Side-chain swaps in a minibinder against a Knr4/Smi1-like protein

The target is a Knr4/Smi1-like domain-containing protein from Micromonosporaceae.

Target sequence: MRSHNYAERLIDVLGVTQRVVPCSWDAVEEAIGQPIPGDYKTFIGHTGSACIDDRLCVFGPNPSESVDIGHMIESLDQGWQYLRENDVDLPEEFFAEGRRLITFAAVQENYFFWDAREGVAPDDWGVVIVDADLEGWHELDMSATECIYKVMVREIDIKPFGQFFGRTEHDIGFFGTE

Starting binder sequence: SADEEAKEVFKEYLRSLYGLIIFMFRSGDADDDDDFEAIMQLLFNQFHDLVDEIRRRDGNRRRRRR

Modelled complex:
Amino acid sequence: MRSHNYAERLIDVLGVTQRVVPCSWDAVEEAIGQPIPGDYKTFIGHTGSACIDDRLCVFGPNPSESVDIGHMIESLDQGWQYLRENDVDLPEEFFAEGRRLITFAAVQENYFFWDAREGVAPDDWGVVIVDADLEGWHELDMSATECIYKVMVREIDIKPFGQFFGRTEHDIGFFGTE
Amino acid sequence: SADEEAKEVFKEYLRSLYGLIIFMFRSGDADDDDDFEAIMQLLFNQFHDLVDEIRRRDGNRRRRRR
Repeated sequence: MRSHNYAERLIDVLGVTQRVVPCSWDAVEEAIGQPIPGDYKTFIGHTGSACIDDRLCVFGPNPSESVDIGHMIESLDQGWQYLRENDVDLPEEFFAEGRRLITFAAVQENYFFWDAREGVAPDDWGVVIVDADLEGWHELDMSATECIYKVMVREIDIKPFGQFFGRTEHDIGFFGTE
Repeated sequence: SADEEAKEVFKEYLRSLYGLIIFMFRSGDADDDDDFEAIMQLLFNQFHDLVDEIRRRDGNRRRRRR
């Protein structure tokens, strides 16, 4: 079982320890038929939908569809479904029975997904990062908060966007606030 | 190829979606919500329509390849 250790590291590094963003995950969890991983809920409970270092957007439940995780999941699901219906050549393993990509974050055209697998508890899901060219499919055996942290500090250096990260000081922007 | 065209259309959809997301974090407010909702639907409809056209063209080429 993955721990919440990276959620707390993110919260500390981003300076949001005292921030509380009330949100309900009920609609999202009903729509996907499974709980959202607890580490991500802990993190989003301090940030809401937010943009780290002007680049790494993370999604939580939000009244605005443009930053709402439920809407992003639906949008990406519809996109994948439509590409597959049109026989677009996508890696079959990620769309096999019992596997589902559930989006939670984005950097430019590169979207971050939970690799949801039948029989695997949500807290144990790994991450897949897909570049928009659909040629880079980066499987990462880690939680969402571990992935976000390691991208932010450039311990993971994914070629299309890794060059924009690795600062020692970090910014976070919240929707609708100064 | 049709496959490559559909992937490029999807890439443009994802790029445009991210652009809207970033705009909302930098400049958007609650008064813009209805406009952004309409723009998001427009982006998906354009993606859908372009992939449909690619499929139609590819289907026609396959029937004409004899």

Every structure and outcome here is a computed prediction, with no laboratory measurement behind it.

The first mutant carries H48W. The binder's His48, in helix 2, rests against the target's Tyr82, with a backbone hydrogen bond between them. Predicted binding is flat against the parent, the best design so far, which is kept. Tryptophan lies against the target's Gln78 instead, and the larger ring seems merely to trade one contact for another.

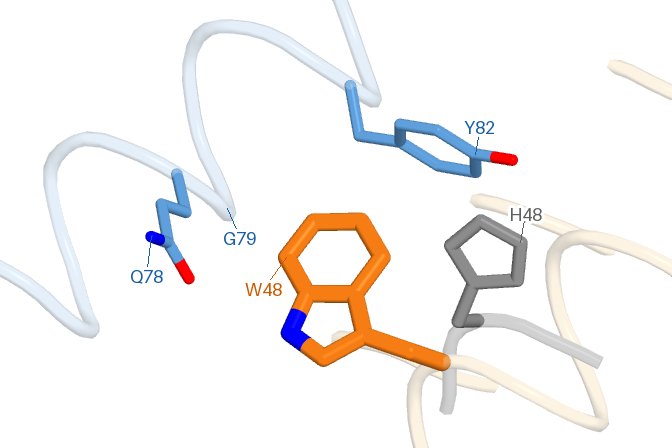
H48W, with the old side chain in gray, the new one in orange and the target's Gln78, Gly79 and Tyr82 in blue. Dashes in these pictures mark polar contacts in a single prediction; only those that persist from model to model count as bonds in the text.

The next mutant pairs L14M with E37T. Leu14, in helix 1, contacts the target's Tyr111 and Ala132, while Glu37, in helix 2, lies against the target's Glu65. The binding outlook is likely positive, and this mutant becomes the parent. Methionine keeps the packing and backbone hydrogen bond with Tyr111, and threonine only grazes Glu65 and His71. Relief of repulsion between the glutamates is a plausible cause, though neither swap is tested alone.

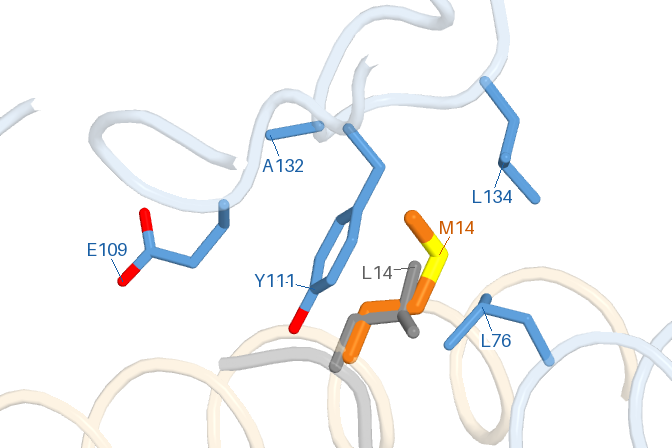
L14M beside the target's Leu76, Glu109, Tyr111, Ala132 and Leu134.

L17T replaces a helix 1 leucine that sits against the target's Met72. With this swap, the parent is predicted to be by far the better binder. Threonine scarcely reaches Met72 or Tyr111. Short, polar and less favorable to helices, it probably fills this hydrophobic spot poorly.

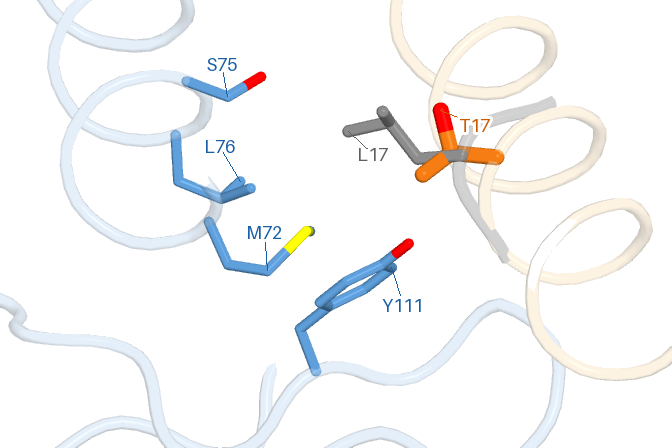
L17T near the target's Met72, Ser75, Leu76 and Tyr111.

F47N and R55N both alter helix 2. Phe47 covers the target's Gly79, Tyr82 and Leu83, and the binder's Arg55 lies along the target's Asn86, hydrogen-bonding to its backbone. Predicted binding is down against the parent. Asn47 just brushes Tyr82, and Asn55 finds no lasting partner. Both may be too short to reach the target helix.

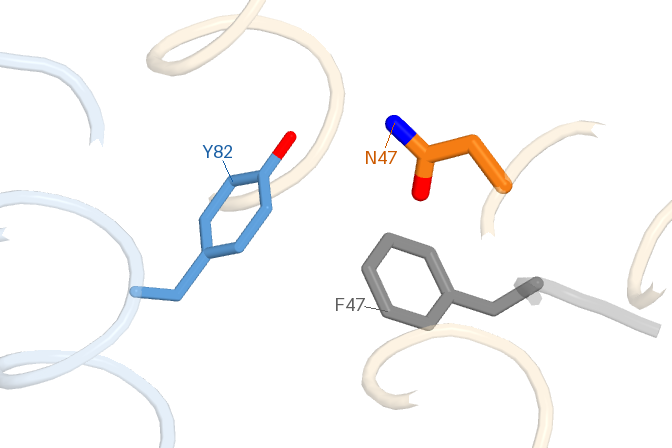
F47N by the target's Tyr82, with the old binder overlaid on the new pose.

D33I comes with F47Y. Asp33, in helix 2, skims the target's loop from Ser64 to Ser66, and Phe47 meets Gly79, Tyr82 and Leu83. The binding outlook is likely strongly negative. Isoleucine reaches the target's Phe175, while tyrosine retains only Tyr82, and the binder's His48 loses its hold on that residue. The added hydroxyl may fit badly on the nonpolar patch, but D33I could also contribute.

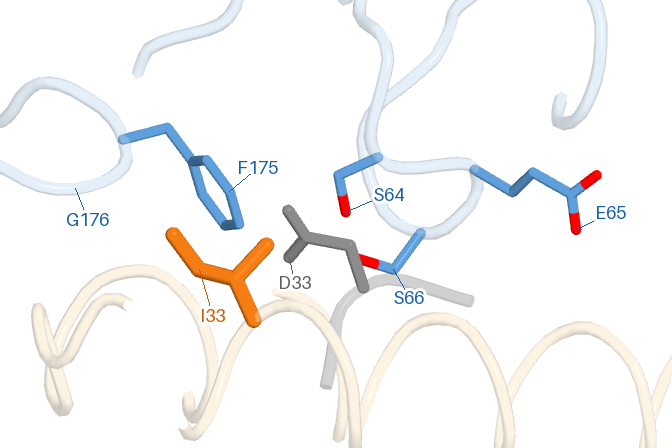
D33I with the target's Ser64, Glu65, Ser66, Phe175 and Gly176.

Another mutant combines Y18V and F44Y. Tyr18, in helix 1, lies across the target's Ala106, Val107 and Gln108 and hydrogen-bonds to the backbone of the target's Arg55 and Gln108. Phe44, in helix 2, touches the target's Gln78. The parent is expected to outperform this mutant by a wide margin. The complex cannot be placed with confidence, so new contacts are unknown. Valine offers neither a ring nor a hydroxyl, making it the likelier suspect.

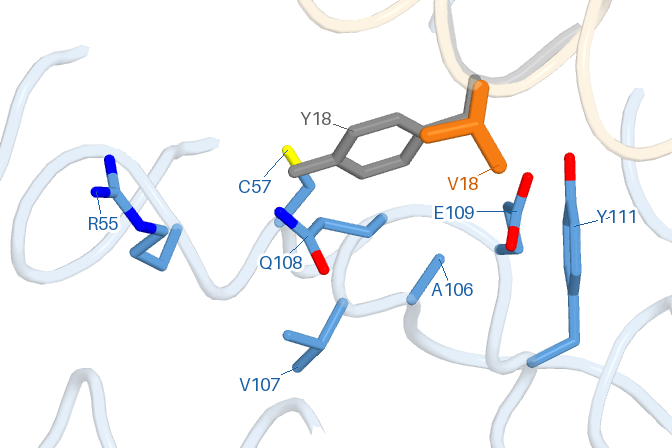
Y18V with the target's Arg55, Cys57, Ala106 to Glu109 and Tyr111.

K11R is joined by Y18N. Lys11, in helix 1, rests on the target's Ala132 and Asp133, and Tyr18 holds the contacts just described. Predicted binding falls steeply against the parent. Arginine keeps both of the lysine's partners. Asparagine still bonds to the Gln108 backbone but gives up Ala106, Val107 and the bond to the target's Arg55, suggesting that a small polar group cannot stand in for the ring.

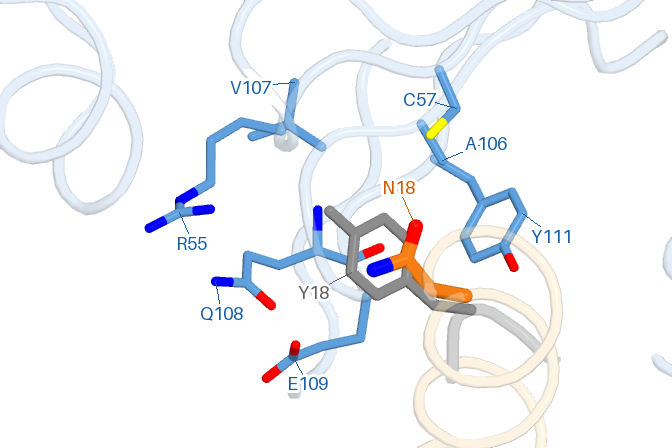
Y18N among the target's Arg55, Cys57, Ala106 to Glu109 and Tyr111.

F25I and M40V put branched side chains in both helices. Phe25 nestles against the target's Cys51, Phe174 and Phe175, while Met40 lightly touches the target's Ser66 and His71. The predicted outlook for binding is strongly negative. Isoleucine loses Phe174, and valine settles against Ser66. Lost aromatic packing may be responsible, as may the lower helix propensity of valine.

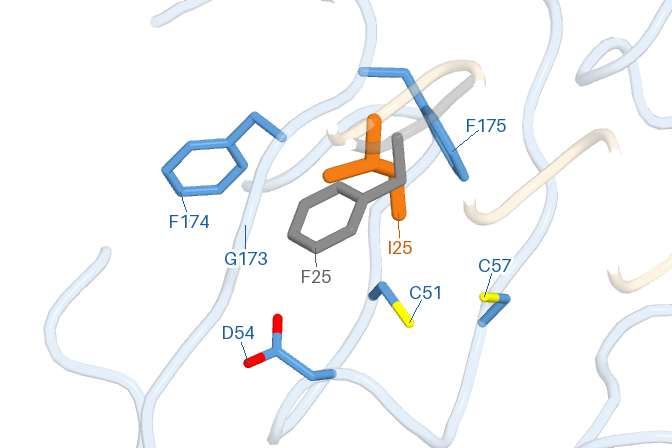
F25I with the target's Cys51, Asp54, Cys57 and Gly173 to Phe175.

R15M and D52M each remove a charge. Arg15, in helix 1, lies against the target's Glu109, and Asp52, in helix 2, hydrogen-bonds to the target's Tyr82. If these swaps are made, the parent is expected to remain the better binder. Met15 hardly meets Glu109, Met52 has no stable contact, and the binder's Phe47 slips off Tyr82 and Leu83. Methionine presumably cannot replace either polar interaction.

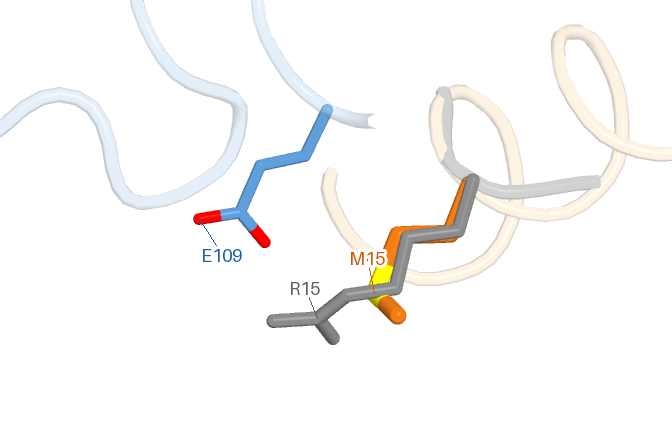
R15M next to the target's Glu109.

In the mutant with K11Q and L17Y, the residues replaced are the lysine on the target's Ala132 and Asp133 and the leucine on its Met72. Predicted binding is sharply down against the parent. Glutamine keeps the same neighbors, and tyrosine adds the target's Ser75 and Leu76, so the contacts alone do not explain the drop. The ring may crowd the site, or Asp133 may miss its positive neighbor.

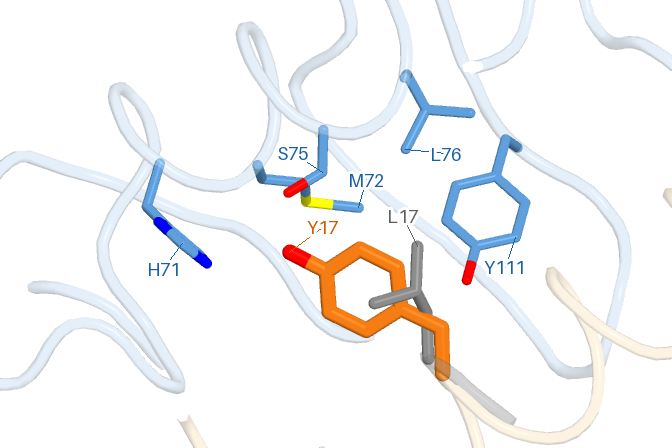
L17Y with the target's His71, Met72, Ser75, Leu76 and Tyr111.

H48K returns to the histidine that lies on the target's Tyr82. The binding outlook is likely positive, and the swap is carried into a new parent. Lysine stays on Tyr82 without the backbone hydrogen bond, and the binder's Phe36 gains contact with the target's Val67. A flexible, positive side chain may suit the aromatic ring and the acidic target better than histidine or tryptophan does.

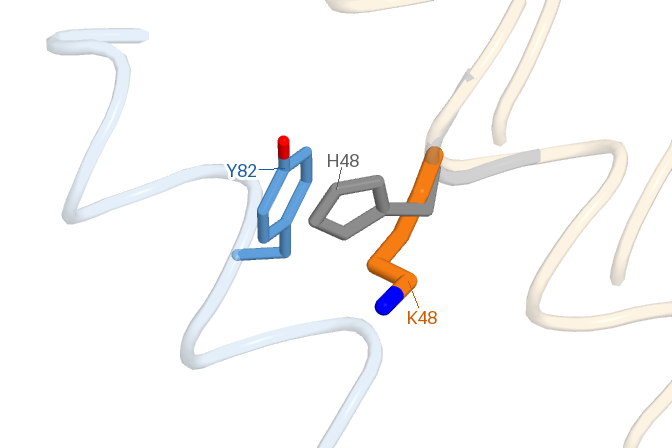
H48K alongside the target's Tyr82.

F36Y and F47W enlarge two rings in helix 2. Phe36 contacts the target's Ser66 and Val67, and Phe47 its Gly79, Tyr82 and Leu83. With both swaps, the parent is predicted to bind better. Neither new ring keeps a consistent contact. As with the earlier replacements of Phe47, the binder's Ala6 moves against Tyr82 and Asn86, suggesting that the helices reseat when this fit is disturbed.

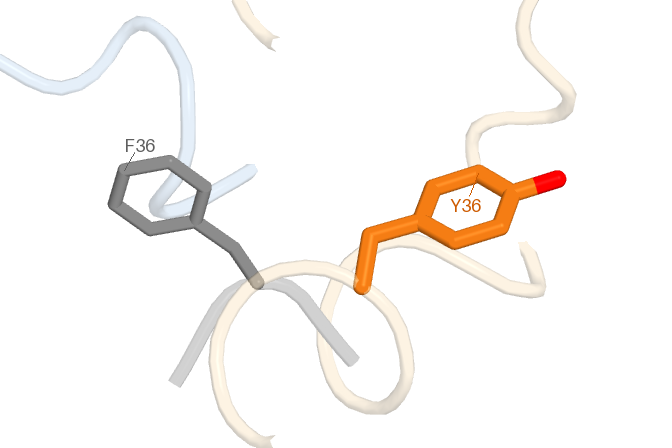
F36Y, with the old binder overlaid on the new pose and no target residue near enough to draw.

F44K alone replaces the ring that touches the target's Gln78. Modelled binding is down against the parent. Lysine hydrogen-bonds to Gln78, but the binder's Phe36 leaves the target's Ser66 and Val67, and its Tyr13 loses a bond to the Ser75 backbone. An exposed hydrogen bond competes with water and probably does not repay the lost packing.

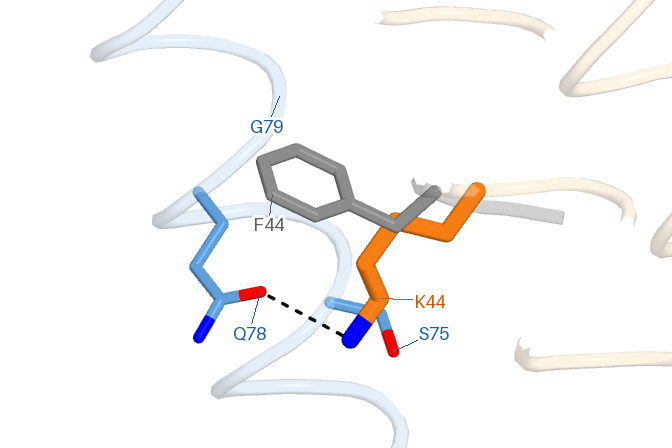
F44K near the target's Ser75, Gln78 and Gly79.

K11R appears again, now with V51Q. Lys11 touches the target's Ala132, Asp133 and Leu134, while Val51, in helix 2, fits against its Tyr82 and Asn86. The binding outlook is likely strongly negative. Arginine forms a salt bridge with Asp133, but glutamine makes no steady contact and the binder shifts on the target. Loss of the compact valine may unseat helix 2, although arginine cannot be cleared.

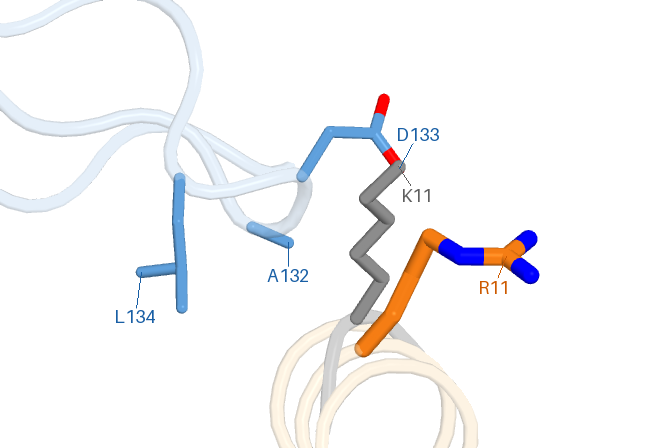
K11R with the target's Ala132, Asp133 and Leu134.

K48E is paired with R55S. Lys48 lies on the target's Tyr82, and the binder's Arg55 on the target's Asn86. If these swaps go in, the parent is expected to be much the better binder. Glutamate still contacts Tyr82, and serine hydrogen-bonds to Asn86. Removing two positive charges and adding a negative one is probably costly near the target's Glu85 and Asp87.

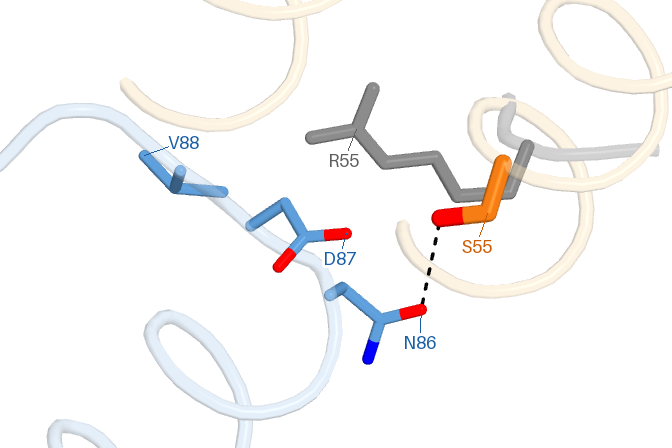
R55S beside the target's Asn86, Asp87 and Val88.

A2Y and F10M both change helix 1. Ala2 has no regular partner, whereas Phe10 sits among the target's Gly79, Trp80, Leu83 and Leu134. With these swaps the parent is predicted to be outperformed, and both are kept. Tyrosine lies on the target's Val88 and hydrogen-bonds to the Asn86 backbone, and methionine preserves all the phenylalanine's contacts. The gain could come from the extended interface, a more pliable fit, or both.

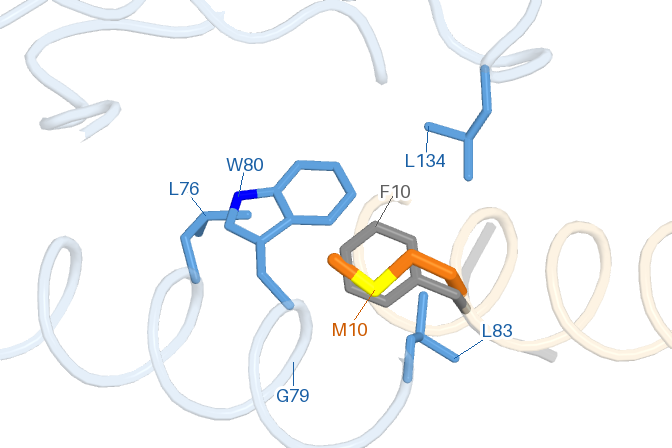
F10M among the target's Leu76, Gly79, Trp80, Leu83 and Leu134.

This last mutant is the best design overall. It carries A2Y, F10M, L14M, E37T and H48K, and is predicted to bind far better than the start, with a confidently modelled interface.

Final binder sequence: SYDEEAKEVMKEYMRSLYGLIIFMFRSGDADDDDDFTAIMQLLFNQFKDLVDEIRRRDGNRRRRRR

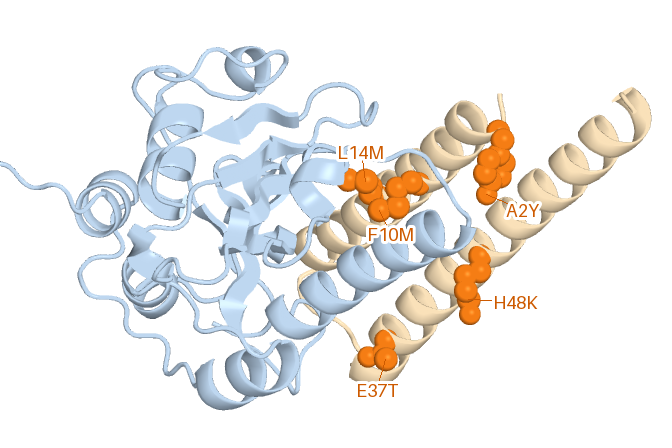
The final complex, with the target in pale blue, the binder in pale orange and the side chains that differ from the start as orange spheres.

The predictions favor a closely fitted hydrophobic face on helix 1: methionines at 10 and 14, leucine at 17, tyrosine at 18 for both packing and backbone hydrogen bonds, and phenylalanine at 25 against the target's Phe174 and Phe175. Tyrosine at 2 extends this face to the target's Val88. On helix 2 they favor phenylalanines at 36, 44 and 47 and valine at 51, with Asp52 bonding to the target's Tyr82.

Around these, the predictions favor positive binder residues: Lys11 by the target's Asp133, Arg15 by Glu109, Lys48 on Tyr82 and Arg55 by Asn86 and Asp87. Position 37, facing Glu65, appears better left neutral. Many of these preferences rest on paired swaps, and the firmest come from positions 17, 44 and 48. The changes to avoid are shortening the hydrophobic anchors or making them polar, enlarging Phe47, and placing negative charge opposite the target's acidic residues.